Redesigning a nanobody against an ArnR1-like winged helix-turn-helix protein

The target is an ArnR1-like winged helix-turn-helix domain-containing protein from a Candidatus Bathyarchaeota archaeon.

Target sequence: MKLDFPSGRRGSLVITVTILRAARKGMLKTHLISSVSLSCEQFNRYLGFLKAKGFVEGYGRLYKTTEKGLELISEFESSPLTRSVLTT

Starting nanobody, numbered sequentially along the chain: QVQLVESGGGLVQAGGSLRLSCAASRRTGRIANMAWFRQAPGKEREFVAKINFLLDLITYGDSVKGRFTISRDKGKNTVYLQMDSLKPEDTAVYYCAAEERRRGGGGYTYDVYWGQGTQVTVSS

Co-folded model of the target and the binder:
Amino acid sequence: MKLDFPSGRRGSLVITVTILRAARKGMLKTHLISSVSLSCEQFNRYLGFLKAKGFVEGYGRLYKTTEKGLELISEFESSPLTRSVLTT
Amino acid sequence: QVQLVESGGGLVQAGGSLRLSCAASRRTGRIANMAWFRQAPGKEREFVAKINFLLDLITYGDSVKGRFTISRDKGKNTVYLQMDSLKPEDTAVYYCAAEERRRGGGGYTYDVYWGQGTQVTVSS
């Protein structure tokens, strides 16, 4: 079973990267939720996707962006093809 | 330097199907994205479909959504474009693009490489 990328094409990648940036040094789930202005249900869907794909790892109640997650941040900031999709 | 080999183009009647493929070789880094674009005579190049390899996220242009399907071989840098319910308006040269990510200079460098294109002609 494969988890799908959360809905909302323009906002979903931005929200994903926002979560990954916030969790770079490890962060409590409650603080992550407040950082992105999502409902708990919406946030859990994003977090579930990020964990399943290996972009973030859990450590008790702390969540930390993995090296793969840092690569995704880099793509969002610098990749021409990733960036071009966002601007259409 | 990445080389792209496209295949599968040709002539087909409206309502028919074609499958394009594109293989990336000679890469020195990881492929971040592979995509299909098309260009009809006298028009600007148009985005068709893309796979982002980190997210396994597929994106389609509005004009092909629901009719075209992009896919890839797991663990390979080969992508496919299944083109169904073809219309004369789909007639164009189809280009594969691959984006290579390499380490360099204290960060990552992203470079986009393009294939030579394959002609798709849809007759009525």

Every structure and every effect on binding described here is a computed prediction, not a measurement.

The first round makes A32L and A35K in CDR1 of the starting design, which serves as the reference. The alanines only graze the target, A32 at E75 and A35 at L81. Carrying both substitutions, the binder is predicted to bind far worse than the reference. It cannot be placed on the target with confidence. Crowding, or a lysine charge beside the nonpolar target L81, could be responsible, but neither substitution is tested alone.

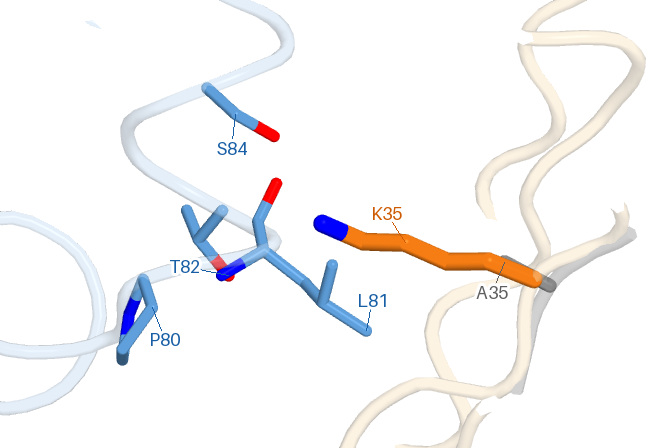
A35K laid onto the reference pose near target P80, L81, T82 and S84, with the old side chain gray, the new one orange and target residues blue. Dashes in these pictures mark polar contacts in a single prediction; the text counts only contacts that most of the models share.

The second round combines N33W in CDR1 with Y110H in CDR3. Binder N33 hydrogen-bonds to target S79 and T82, while Y110 lies along target S78, S79 and P80 and hydrogen-bonds to S74 and the E75 backbone. The variant's predicted affinity is much lower than that of the reference. No reliable pose emerges. Tryptophan may be too large for its site, or histidine may cover too little of the surface that tyrosine occupies.

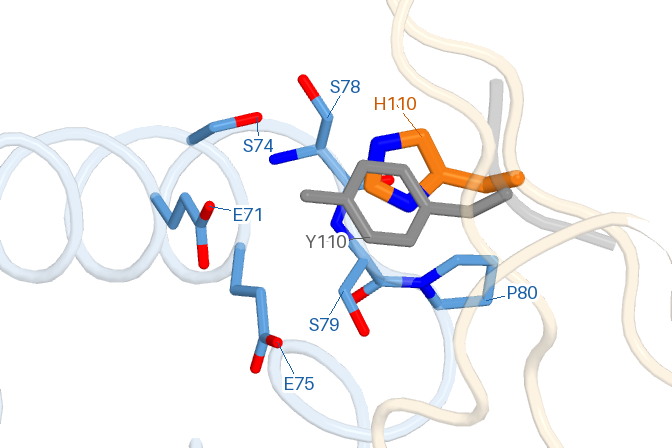
Y110H laid onto the reference pose beside target S74, E75, S78, S79 and P80.

The third round pairs N52L in CDR2 with Y110W. Both original residues hydrogen-bond to target E75, the tyrosine to its backbone. Following these substitutions, modelled binding is reduced. L52 still rests against target E75, and W110 against S74, E75, S78 and S79, but the hydrogen bonds are gone. Packing alone seems a poor replacement on this polar stretch.

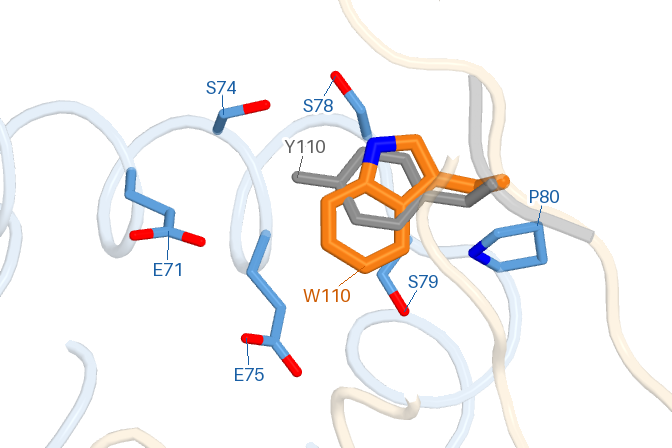
Y110W beside target S74, E75, S78, S79 and P80.

The fourth round tries R101L in CDR3, where the arginine forms a salt bridge with target E71. In short, the prediction is weaker binding. Leucine hardly reaches E71, and a new salt bridge between binder R30 and target E75 apparently does not make up for the lost pairing.

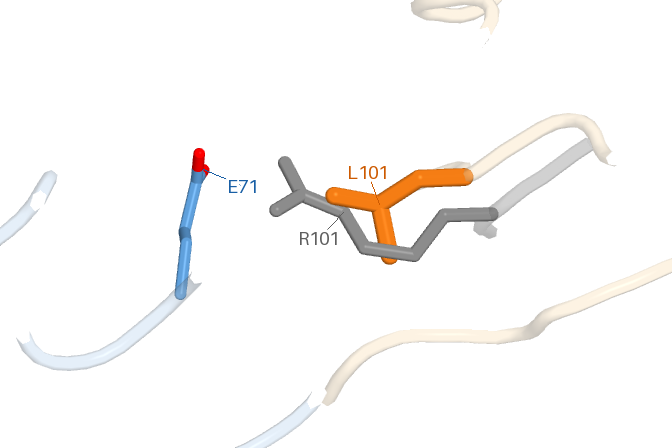
R101L beside target E71.

The fifth round joins N33V to L55M in CDR2. Binder N33 bonds to target S79 and T82, and L55 sits in a hydrophobic patch of target F5, F49, F55 and L72. The computed consequence is that binding worsens sharply. With no dependable pose, the contacts cannot tell whether the branched valine or the flexible methionine is responsible.

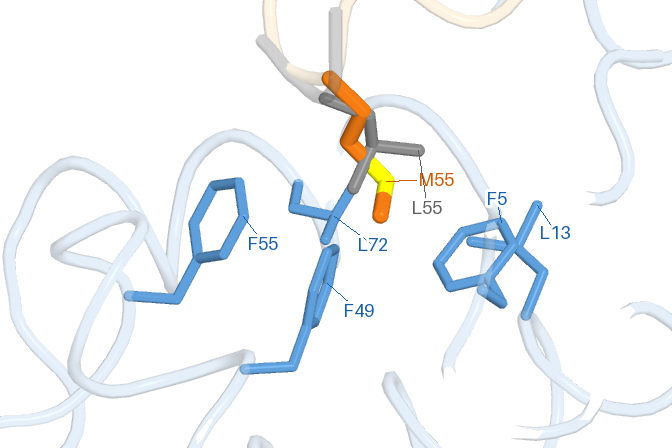
L55M among target F5, L13, F49, F55 and L72.

The sixth round makes L55F and I58H, both in CDR2. Binder L55 occupies the hydrophobic patch, whereas I58 has no lasting contact with the target. With this pair, the binder is predicted to bind far better, and it becomes the new reference.

The pose shifts. Binder F55 packs against target F55, K68, E71 and L72 and makes a backbone hydrogen bond to K53. H58 lies against target D4, bonding to it through both backbone and side chain. Binder L57 now also reaches target D4 and F49, and A35 meets target L81. The gain plausibly comes from seating more of CDR2 on the target, though the credit cannot be divided between the substitutions.

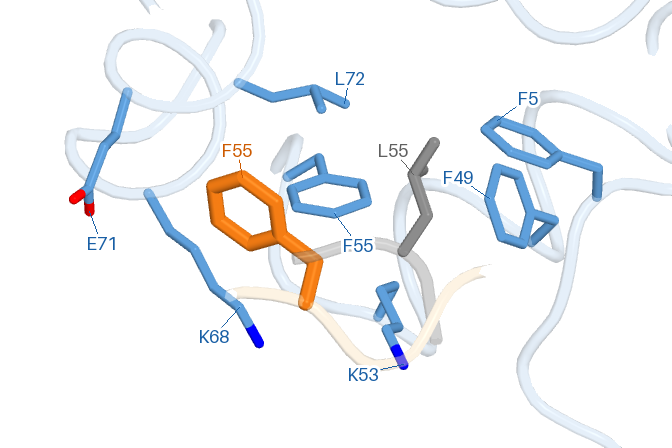
L55F among target F5, F49, K53, F55, K68, E71 and L72.

The seventh round tests L57F in CDR2, where the leucine nestles among target D4, F5, F49, K53 and F55. The variant's expected affinity is far lower than the reference's. The ring contacts target L3, F5, F55 and L72, and the backbone hydrogen bonds of binder F55 and H58 disappear. The larger side chain probably unseats its neighbors in the loop.

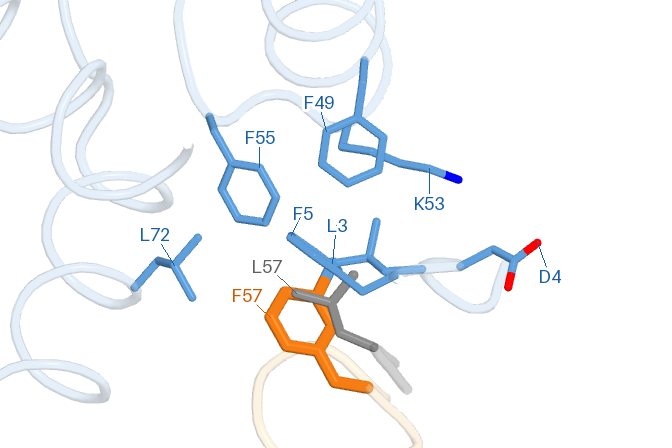
L57F among target L3, D4, F5, F49, K53, F55 and L72.

The eighth round exchanges aromatics through F55W and Y110F. Binder F55 lies against target F55, K68, E71 and L72, and Y110 against target S78, S79 and P80. After the exchange, predicted binding is greatly reduced. Both new rings keep those contacts, and W55 adds target E75, but binder R101 loses its salt bridge to target E71 and L57 leaves target D4. These modest differences do not fully explain so large a drop.

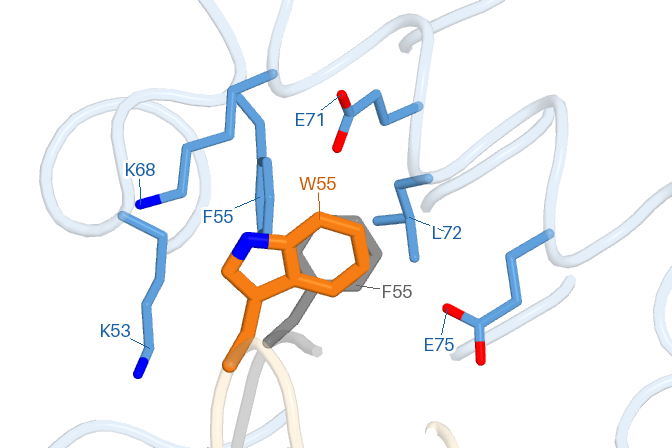
F55W among target K53, F55, K68, E71, L72 and E75.

The ninth round makes N33S alone. In the current pose, the asparagine hydrogen-bonds to target E75. Put briefly, better binding is expected, and S33 joins the reference. Serine itself only brushes target L81, but binder F37 gains contact with target V85, and K50 gains a hydrogen bond to target T82. The benefit seems indirect, with a smaller side chain letting nearby residues settle against the target.

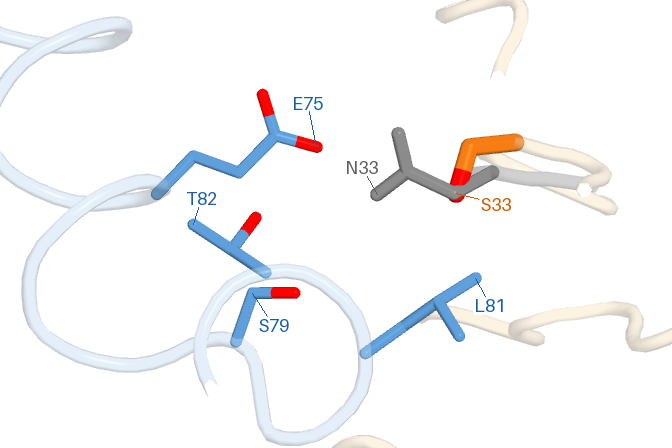
N33S near target E75, S79, L81 and T82.

The tenth round introduces F55D, replacing the binder ring that rests on target F55, K68, E71 and L72. As a result, computed binding worsens greatly. No trustworthy pose is found. Aspartate would strip away nonpolar surface and bring a negative charge close to target E71, and both are likely to be costly.

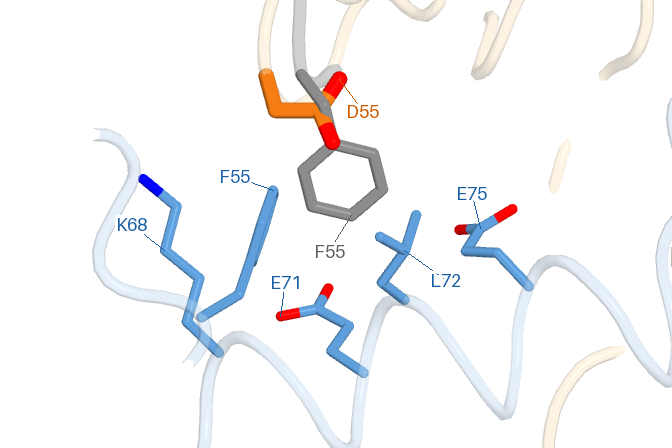
F55D near target F55, K68, E71, L72 and E75.

The eleventh round tries A32S, at a CDR1 position that just skims target E75. Carrying A32S, the binder is predicted to bind about as well as the reference, which keeps its alanine. Serine is equally peripheral, which probably accounts for the tolerance, although a backbone hydrogen bond between binder F47 and target T88 is lost.

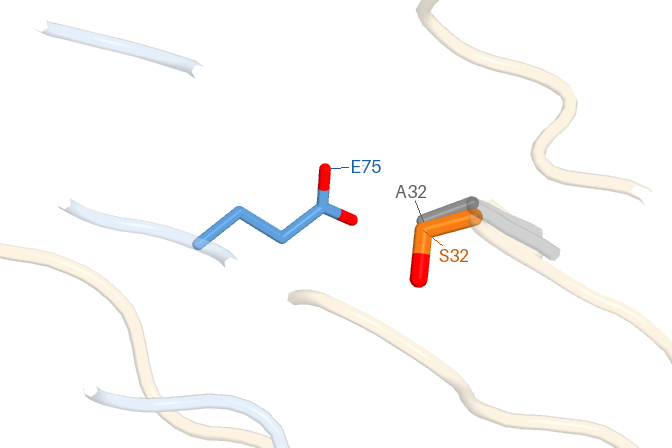
A32S beside target E75.

The twelfth round makes H58K, replacing the histidine that packs against and hydrogen-bonds to target D4. The variant's modelled affinity is much lower than the reference's. Lysine makes only glancing contact with target D4, F5 and G8, and binder F55 loses its backbone bond to target K53. An opposite charge is apparently not enough for D4, and the shape and hydrogen bonding of histidine seem to matter more.

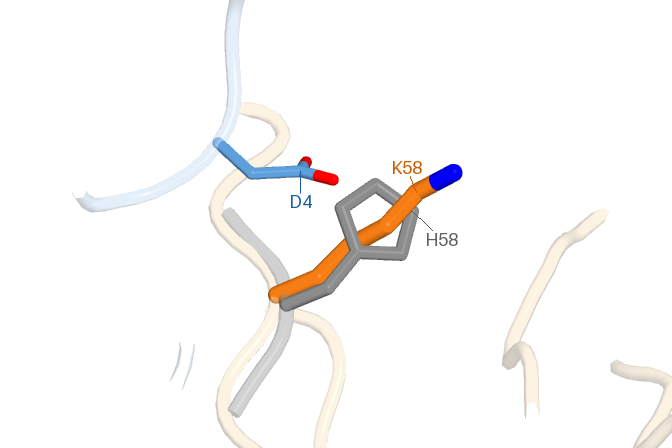
H58K beside target D4.

The thirteenth round combines the reversion F55L with E99D in CDR3. Binder F55 contacts target K53, F55, K68, E71 and L72, while E99 hydrogen-bonds to target S79 and the L81 backbone. Following these substitutions, predicted binding falls steeply. The pose shifts, with L55 back against target F5 and F49 and binder F37 away from target S84 and V85. The shorter D99 keeps the S79 bond but loses the one to L81, and remains near the like charge of target E75. Either substitution could drive the loss.

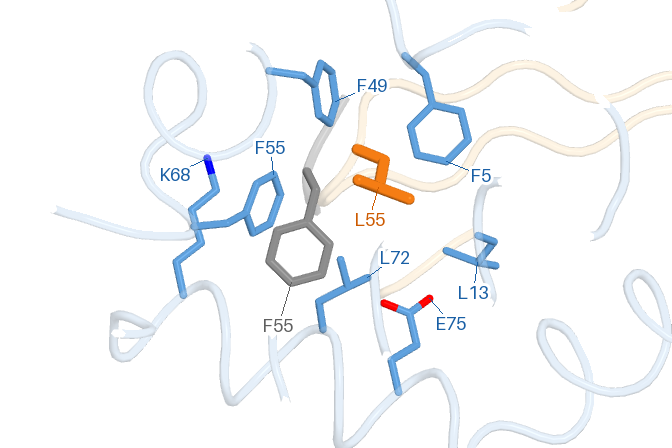
F55L among target F5, F49, F55, K68 and L72.

The fourteenth round tests Y110Q, where the tyrosine now rests on target S78 and P80. The prediction, in short, is far weaker binding. Glutamine hydrogen-bonds to target E75 and S78 but gives up P80, and the binder's framework residues F37 and F47 lose contacts with target S84 and T88. This suggests that tyrosine's packing is worth more here than extra polar bonds.

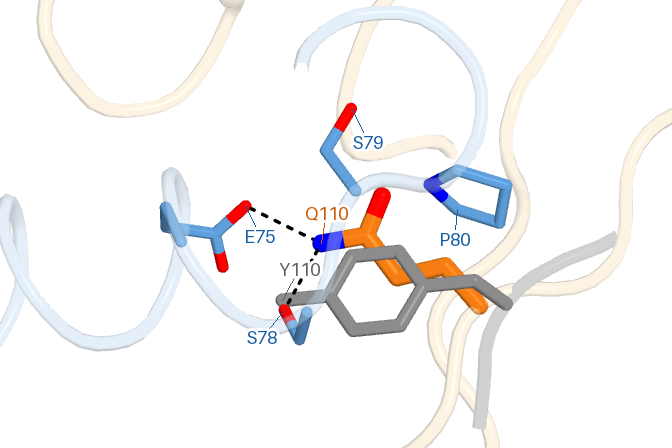
Y110Q beside target E75, S78, S79 and P80.

The fifteenth round makes K50R in CDR2 and V112L in CDR3. Binder K50 touches target L81 and V85 and hydrogen-bonds to T82, while V112 touches target P80 and L81. The computed consequence is that binding improves, and both substitutions enter the reference. R50 keeps the L81 and T82 contacts and adds a salt bridge to target E75, while L112 has the same partners as valine. The salt bridge is an attractive explanation, but a snugger fit by leucine may also contribute.

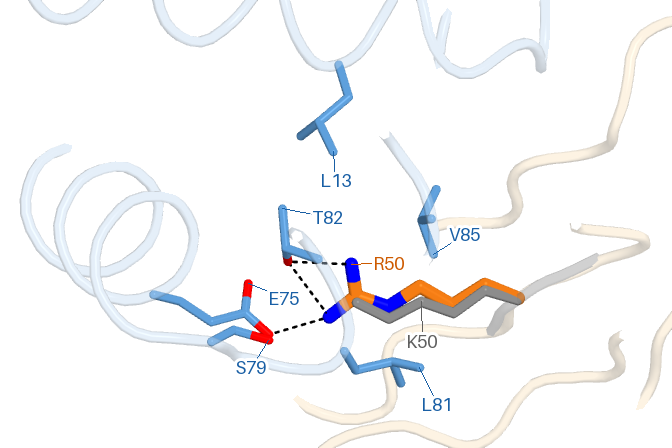
K50R among target E75, S79, L81, T82 and V85.

The sixteenth round pairs S33T with R50I. Binder S33 lies at the fringe of target E75 and L81, and R50 engages target E75, L81 and T82. With these substitutions, the binder is expected to bind far worse than the reference. I50 meets target L81 and V85 without the salt bridge or hydrogen bond, and T33 makes little contact. The pose shifts, and binder F37 leaves target S84 and V85. The missing polar bonds, the added branch at position 33, or both may be responsible.

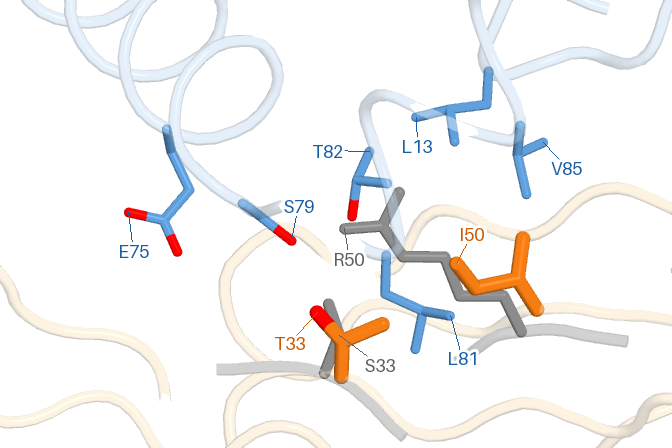
R50I and S33T among target E75, S79, L81, T82 and V85.

The best design overall is that of the fifteenth round. It carries N33S, K50R, L55F, I58H and V112L and is predicted to bind far better than the starting nanobody, with a confidently modelled interface.

Final sequence: QVQLVESGGGLVQAGGSLRLSCAASRRTGRIASMAWFRQAPGKEREFVARINFLFDLHTYGDSVKGRFTISRDKGKNTVYLQMDSLKPEDTAVYYCAAEERRRGGGGYTYDLYWGQGTQVTVSS

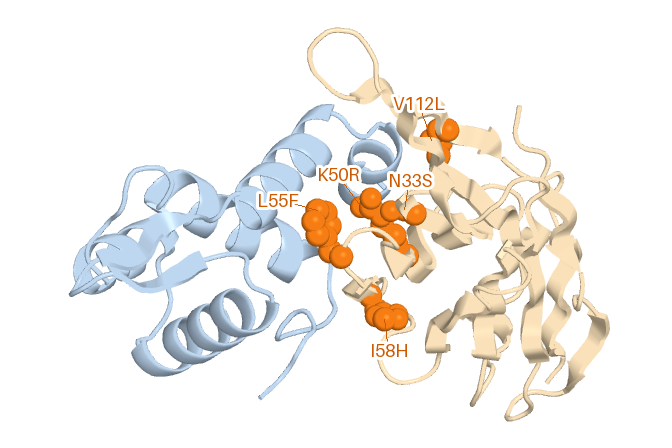
The final complex, with the target pale blue, the binder pale orange and side chains that differ from the start shown as orange spheres.

The predictions favor a binder that lays CDR2 across the target's hydrophobic patch of F5, F49, F55 and L72. The preferred binder residues are phenylalanine at 55, leucine at 57 and histidine at 58, the last bonding to target D4. Around target P80 and L81, they favor packing by binder A35, F37, Y110 and L112, with F37 and F47 extending the contact to target V85. The polar surface between these patches is best served by polar partners: binder R50 and N52 for target E75, E99 for target S79 and, at least in the starting pose, R101 for target E71. Binder position 33 does best as a small serine, and position 32 accepts alanine or serine.

The predictions argue against aspartate at binder position 55, a bulkier ring at 57, lysine at 58, leucine at 101 and glutamine at 110. Paired substitutions, which are less conclusive, also warn against large or branched residues at 33, lysine at 35, aliphatic residues at 50 or 52, and other aromatics at 55 or 110.